# Side-chain substitutions in a minibinder against an Hsp90 ATPase activator homologue domain

This site asks a binder to cover exposed hydrophobic side chains on a helix and neighbouring strands while accommodating the arginines beside them. It belongs to an Activator of Hsp90 ATPase homologue 1/2-like C-terminal domain-containing protein from Actinomycetota, and the binder is a three-helix, 66-residue miniprotein. All structures and outcomes here are computed predictions, not laboratory measurements.

Target sequence: MAVRQHLVQSPPSAVWEVLSDPDRYAEWVVGTEETTPLFGTWPEVGAALRYTVALGPYRFEGSTVVRRLEPPHRLELEARSGPAGTARIAIEIVPWGEDTLVIVDEHPLRGPGARLHNAVVEAALQLRHRRMLRRLAEVVESTAATRA

Starting binder: MSIEEKREAALKLIDMIEEYATTEETKEAVEYWRELVKRYESEDDFETAIYVIYEYLLLVIAEYEQ

Predicted starting complex, target first:
Amino acid sequence: MAVRQHLVQSPPSAVWEVLSDPDRYAEWVVGTEETTPLFGTWPEVGAALRYTVALGPYRFEGSTVVRRLEPPHRLELEARSGPAGTARIAIEIVPWGEDTLVIVDEHPLRGPGARLHNAVVEAALQLRHRRMLRRLAEVVESTAATRA
Amino acid sequence: MSIEEKREAALKLIDMIEEYATTEETKEAVEYWRELVKRYESEDDFETAIYVIYEYLLLVIAEYEQ
């Protein structure tokens, strides 16, 4: 389990607009090249996106399913490999003056505990959340600037 | 984390992937990513690599356990 937070210099509604738009998923989820609808209507509970991720010439696919939705301030996703859940990701949106504090909590769903509860895995999760949150902030803030 | 700490983390994640590798494609990716990570110098490259490699680790664990 790893929790990280980041201030996004835009209103909560602007953040929620990005999170709830399935066409914006690849913009804030790092390394994702393309997403396509799998079933349901994003971000309704049970809605799913298929995604492709790449590093170098190697690509792999996964999917993400909405497991909890409490508009306009909570979205919980489950990353999957085929039928198997791999991680649960909870995203919370907290108003902060005119801006928004975004809080991410992620934990893996599979694997032996000792192998995944080590300092390297914990550091990787922290870096992963930091990178994703900065990317999300960039997307939201650039969208607000364009509309302004 | 320093660049060298990020390199060490990425290499350790790759080692973990190798432990669960069941296909030749995964084994080839491990070798490619190990060499790639050894040559990286940019924090952005490492952070992107760690992000993706971590995701892949979870996927191969799920495949292995099936």

Each candidate is built from and compared with the reference, the best design so far, initially the starting binder. Substitutions carry forward only when a candidate becomes the reference.

## 1. E55L

Binder Glu55 hydrogen-bonds to target Tyr51, touches Phe60 and forms a salt bridge with Arg128. In silico, the E55L candidate's affinity declines relative to the reference. Leucine keeps only the Phe60 contact, so it probably gives up the polar interactions without compensating packing.

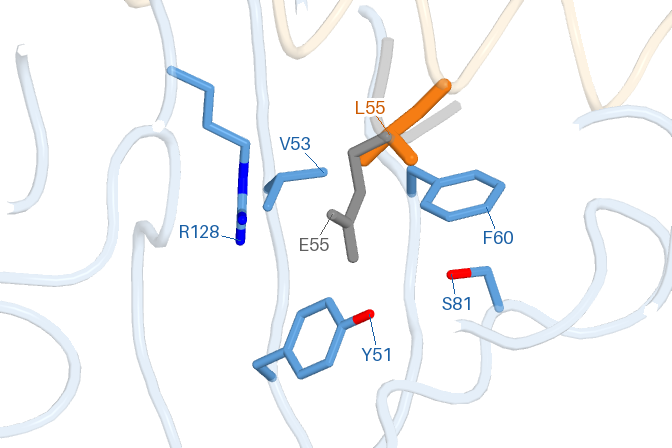
E55L near target Tyr51, Phe60 and Arg128, with the old side chain gray, the new one orange and target residues blue. Dashes in these pictures mark polar contacts in a single prediction; only those that persist from model to model count as bonds in the text.

## 2. E19K, D44W and Y51E

Binder Glu19 and Asp44 pair with target Arg115 and Arg131, respectively, while binder Tyr51 lies against target Val29, Val30, Arg128 and Met132. With these substitutions, affinity is expected to decrease. The new glutamate pairs with Arg128, but the lysine has no steady partner and the tryptophan merely rests on Arg131. The lost salt bridges may outweigh the gain.

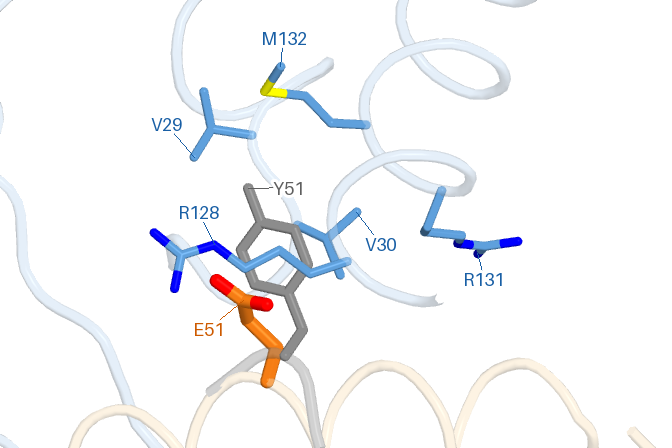
Y51E near target Val29, Val30, Arg128, Arg131 and Met132.

## 3. W33Y, E55V and L59Q

Binder Trp33 hydrogen-bonds to the backbone of target Leu55, Glu55 engages target Tyr51 and Arg128, and Leu59 touches target Phe60 and Ser81. According to the structural model, this combination decreases binding. Tyrosine preserves the backbone bond and glutamine contacts target Phe60 and Ala84, but valine touches only Phe60. Losing the glutamate's polar partners is again a plausible cause.

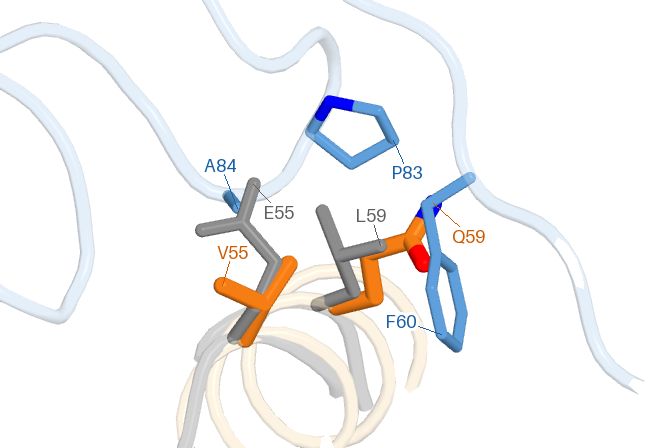
L59Q and E55V near target Phe60, Pro83 and Ala84, with the old binder laid onto the new pose.

## 4. Y20Q and L36W

Binder Tyr20 grazes target Pro112 and Arg115, and binder Leu36 rests on target Leu55. In this candidate, the predicted association is weaker than in the reference. Glutamine now lies against Arg115 and tryptophan still meets Leu55, so the contacts do not explain the decline.

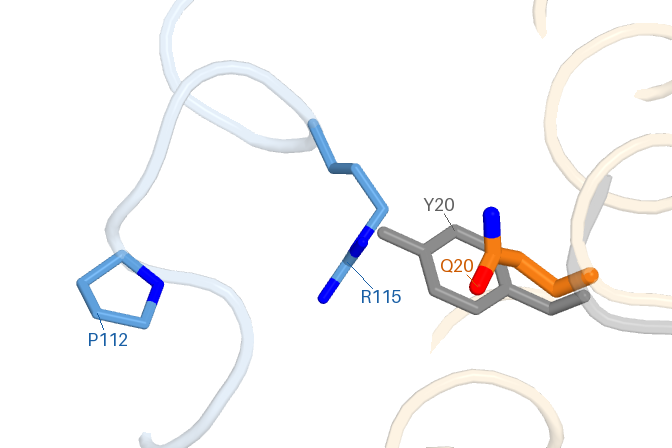
Y20Q beside target Pro112 and Arg115.

## 5. K6R and Y56F

Binder Lys6 touches target Leu127 near the like charge of Arg130, and binder Tyr56 lies against target Phe60. In silico, affinity falls below that of the reference. Arginine keeps both the contact and the likely repulsion, while phenylalanine only brushes Phe60. That looser aromatic packing may contribute.

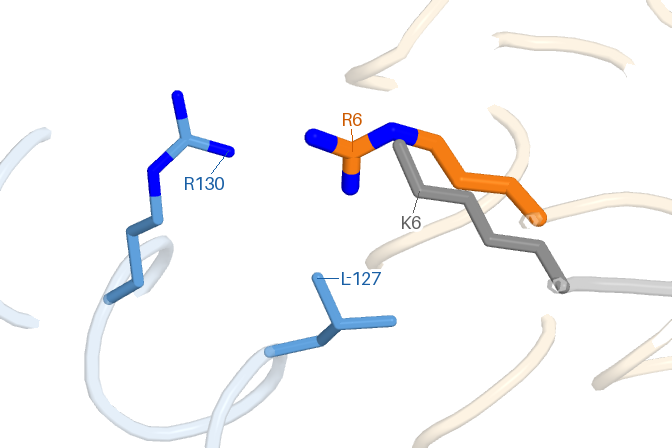
K6R beside target Leu127 and Arg130.

## 6. E25Y, E47D and V52Y

Binder Glu25 grazes target Tyr58, Glu47 pairs with target Arg130 and Arg131, and Val52 sits among target Val53, Leu55 and Phe60. With these changes, predicted affinity decreases. Both tyrosines contact Tyr58, and the one at position 52 hydrogen-bonds to the target backbone. However, aspartate pairs with target Arg134 instead, and binder Trp33 loses its backbone bond, suggesting that the added contacts displace more useful ones.

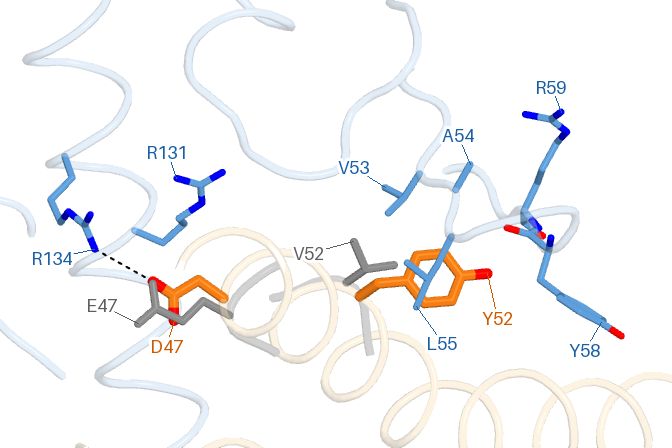
V52Y and E47D near target Val53, Leu55, Tyr58, Arg59, Arg131 and Arg134.

## 7. E28L and Y51E

Binder Glu28 touches target Tyr58, and binder Tyr51 covers the patch around target Val30 and Arg128. According to the structural model, the pair leaves binding essentially unaffected, and the reference stands. Leucine keeps the Tyr58 contact, while glutamate touches Val30 and pairs with target Arg131. The ring at binder position 51 therefore appears dispensable.

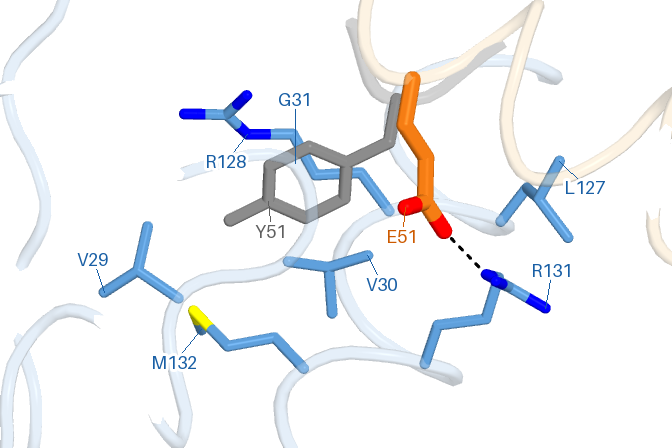
Y51E near target Val30, Arg128 and Arg131.

## 8. Y56F

Binder Tyr56, in the third helix, rests against target Phe60. In the Y56F candidate, modelled binding is weaker than in the reference. The ring again makes only glancing contact with Phe60, suggesting that removing the hydroxyl loosens its seating in this background.

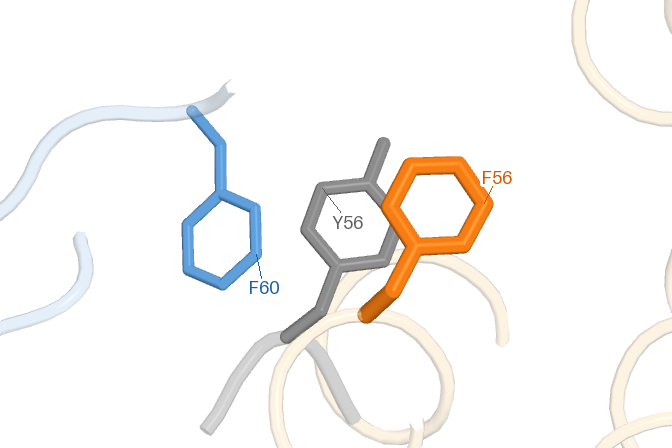
Y56F beside target Phe60.

## 9. L13I, Y54D and Q66V

Binder Leu13 touches target Val120 and Ala124, Tyr54 lies against target Leu125 and Arg128, and terminal Gln66 hardly reaches the target. In silico, affinity declines. Isoleucine loses Val120, valine stays peripheral, and aspartate exchanges the ring's packing for a salt bridge with Arg128. A charge pair may be a poor replacement for that hydrophobic cover.

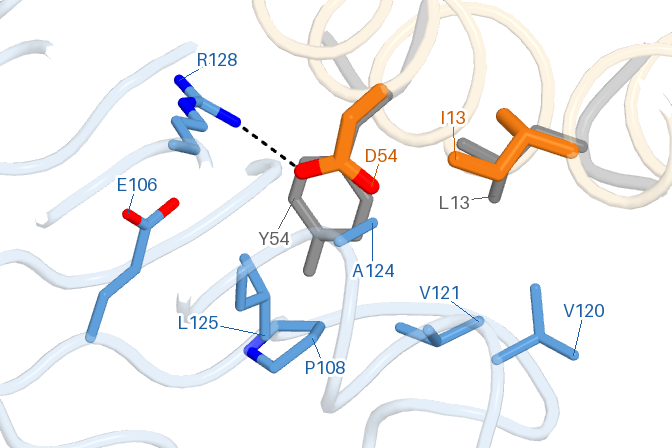
Y54D and L13I near target Val120, Ala124, Leu125 and Arg128.

## 10. E19V and E55P

Binder Glu19 pairs with target Arg115, and binder Glu55 with target Arg128 while hydrogen-bonding to target Tyr51. With both replaced, affinity is expected to drop. Valine finds no steady partner, and proline touches target Phe60 and Arg128 without polar bonds. Besides these losses, proline probably strains the third helix because it lacks a backbone amide hydrogen.

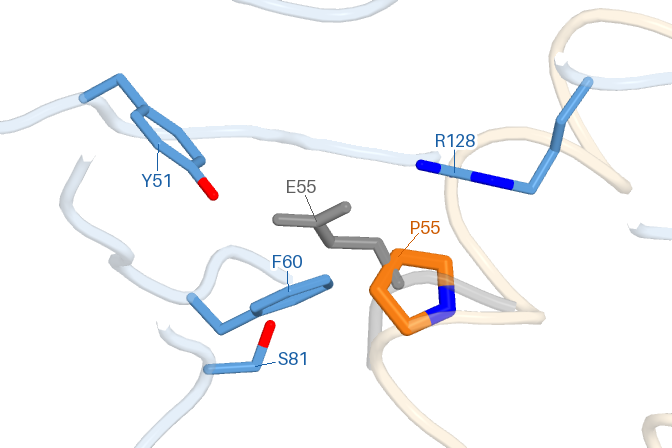
E55P near target Tyr51, Phe60, Ser81 and Arg128.

## 11. M1V, E19Q and T48M

Binder Met1 touches target Ala123 and Leu127, Glu19 pairs with target Arg115, and Thr48 hydrogen-bonds to target Arg131. According to the structural model, these substitutions reduce binding. Valine and glutamine make no steady contact, while the new methionine reaches target Val30 and Gly31. That packing apparently fails to offset the losses.

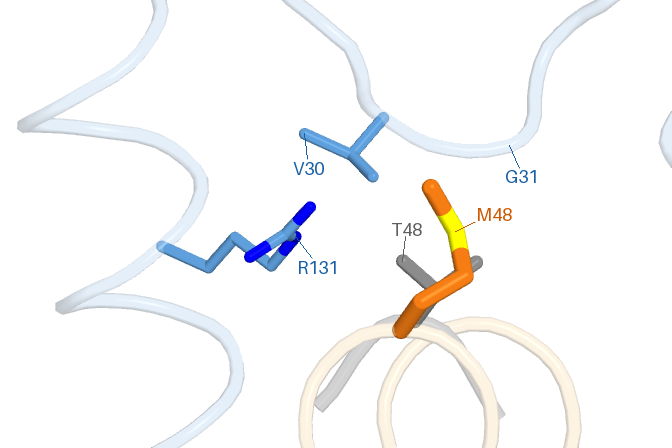
T48M near target Val30, Gly31 and Arg131.

## 12. E47D and T48S

Binder Glu47 forms salt bridges with target Arg130 and Arg131, and binder Thr48 hydrogen-bonds to the latter. In this candidate, the computed interaction is weaker than in the reference. Aspartate touches Arg131 without pairing, and serine scarcely reaches it. Although conservative, the smaller side chains seem less able to engage these arginines.

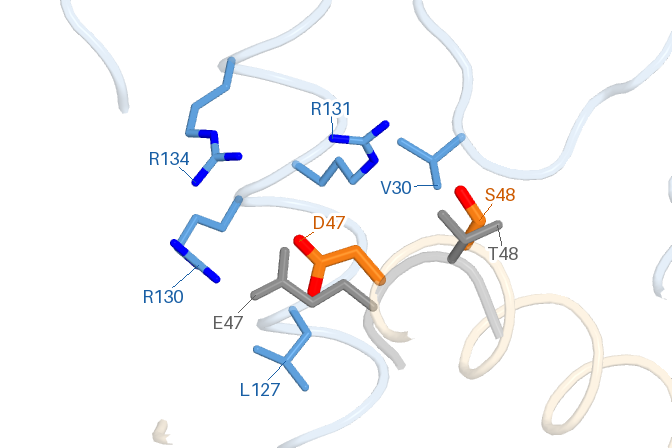
E47D and T48S near target Val30, Arg130, Arg131 and Arg134.

## 13. Y51S

Binder Tyr51 contacts target Val29, Val30, Arg128 and Met132, and its backbone hydrogen-bonds to Arg128. In silico, the Y51S candidate's affinity improves, and it becomes the reference. Serine keeps the Val30 and Arg128 contacts and the backbone bond, and adds a side-chain hydrogen bond to Arg128. A small hydroxyl-bearing residue probably fits beside this arginine better than a bulky ring.

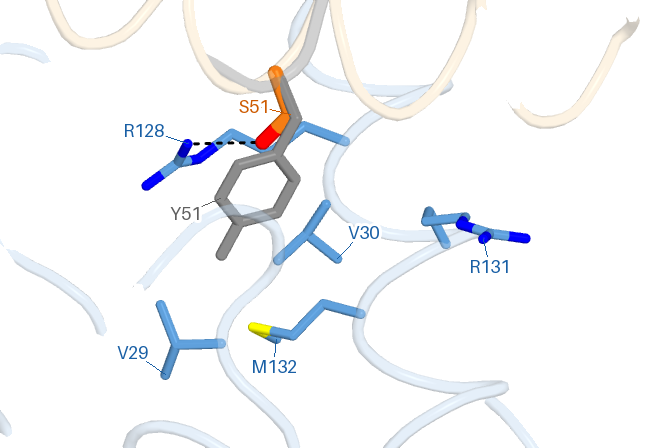
Y51S near target Val29, Val30, Arg128 and Met132.

## 14. W33F, Y56F and L59E

Binder Trp33 lies against target Leu55 and Tyr58 and bonds to the former's backbone, while binder Tyr56 and Leu59 touch target Phe60. With these substitutions, affinity is expected to fall sharply. The model cannot place the binder reliably, so new contacts cannot be assigned. One possible cause is that phenylalanine lacks tryptophan's hydrogen-bond donor.

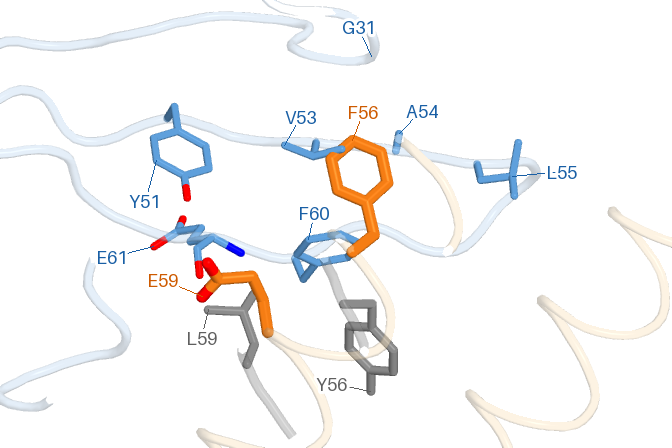
L59E and Y56F near target Val53, Leu55 and Phe60, with the candidate laid onto the earlier design's pose.

## 15. E28R, W33E and E55F

Binder Glu28 and Trp33 both touch target Tyr58, with Trp33 also bonding to the target backbone, and binder Glu55 engages target Tyr51, Phe60 and Arg128. According to the structural model, this set greatly decreases binding. No trustworthy arrangement of the complex emerges. Removal of Trp33, shared with the previous candidate, is a likely contributor, though it is not isolated here.

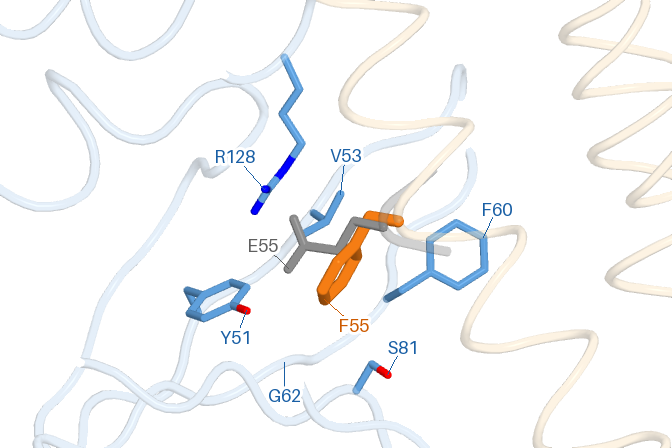
E55F near target Tyr51, Val53, Phe60 and Arg128.

## 16. Y56F and L59E

Binder Tyr56 and Leu59 both contact target Phe60, and the leucine also meets target Ser81. In this candidate, predicted binding is about as strong as in the reference, which is retained. Both new residues preserve those contacts. Candidate 14 differs only by W33F, which ties its collapse to that substitution. Tyrosine kept the backbone bond and a defined pose in candidate 3, so an aromatic donor probably matters at binder position 33.

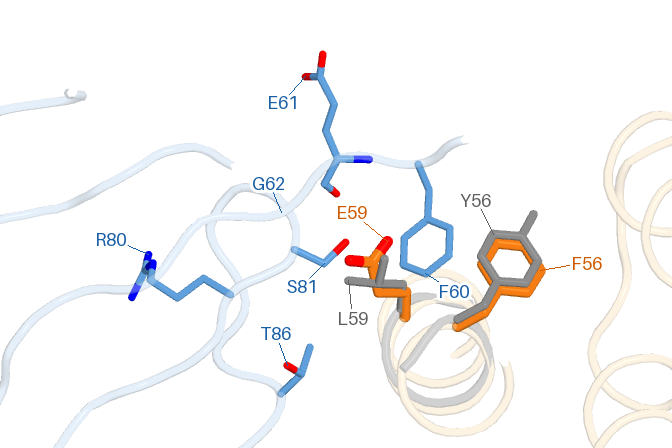
L59E and Y56F near target Phe60, Arg80, Ser81 and Thr86.

## 17. A9I and Y56F

Binder Ala9, in the first helix, only grazes target Val120, and binder Tyr56 rests on target Phe60. In silico, affinity improves, and both substitutions join Y51S in the reference. Isoleucine reaches target Ala123 and Ala124, while phenylalanine stays on Phe60. Because no earlier candidate with Y56F improves, the larger side chain covering these alanines is the likelier cause, although A9I is not tested alone.

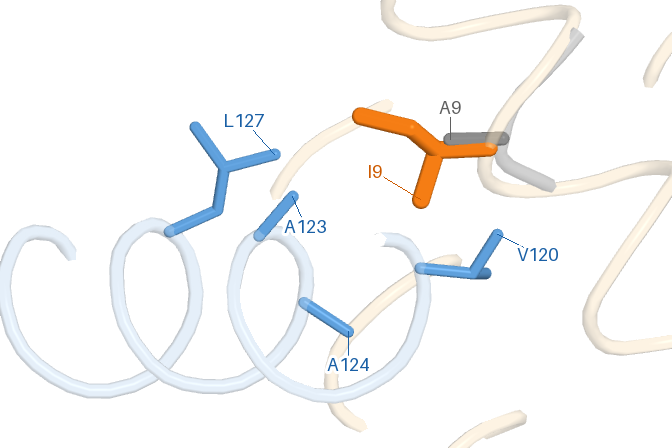
A9I near target Val120, Ala123, Ala124 and Leu127.

## 18. E28R, E55L and L59E

Binder Glu28 touches target Tyr58, Glu55 engages target Tyr51, Phe60 and Arg128, and Leu59 meets target Phe60 and Ser81. With these substitutions, affinity is expected to increase, and all three are kept. Arginine only brushes Tyr58, the new glutamate hydrogen-bonds to Ser81, and the new leucine nestles among target Gly31, Val53, Phe60 and Arg128. In candidate 1 the same leucine reaches only Phe60. The smaller binder Ser51 may now let it settle, although that serine loses its hydrogen bonds and no substitution is isolated.

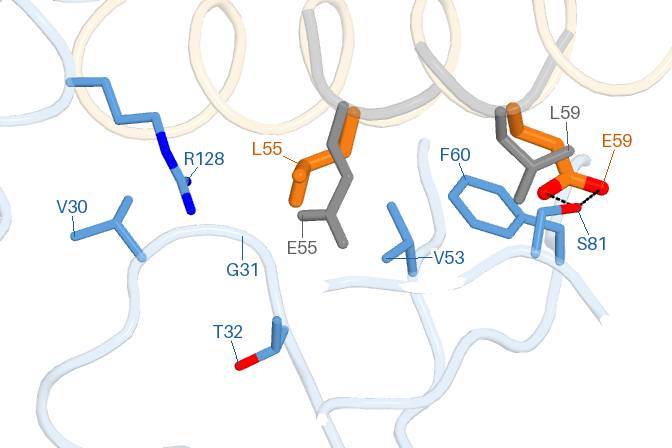
E55L and L59E near target Gly31, Val53, Phe60, Ser81 and Arg128.

## The final design and what the predictions favor

Candidate 18 is the best design overall, carrying A9I, E28R, Y51S, E55L, Y56F and L59E. Its interface is modelled with confidence, and its predicted binding is far better than that of the starting binder.

Final binder: MSIEEKREIALKLIDMIEEYATTEETKRAVEYWRELVKRYESEDDFETAISVIYLFLLEVIAEYEQ

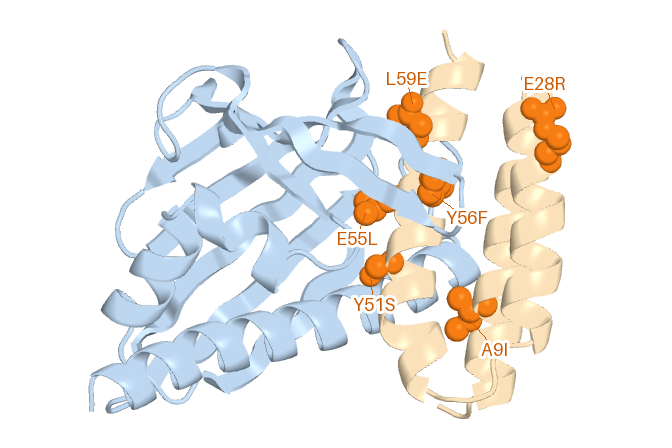
The final complex, with the target pale blue, the binder pale orange and side chains that differ from the start as orange spheres.

The predictions favor a largely hydrophobic interface with a few well-placed polar groups. Binder Ile9, Leu13 and Met16 cover the target helix between Val120 and Ala124. Binder Trp33 supplies both a ring and a hydrogen-bond donor at target Leu55 and Tyr58. On the third helix, binder Val52, Leu55 and Phe56 cover the strands around target Val53 and Phe60, while binder Tyr54 lies against target Leu125 and hydrogen-bonds to Glu106.

Around this core, the predictions favor a small residue at binder position 51, glutamate at 47 to reach the target's arginines, and either leucine or glutamate at 59 beside target Ser81. They disfavor removing the aromatic donor at 33 and shortening 47 and 48 together. Tyrosine at 52, aspartate at 54 and proline at 55 also appear unfavorable, though each is seen only in combination. Leucine at 55 and phenylalanine at 56 depend on context: each lowers predicted affinity alone in the starting binder, and they are favored only alongside Ser51 and the other retained substitutions.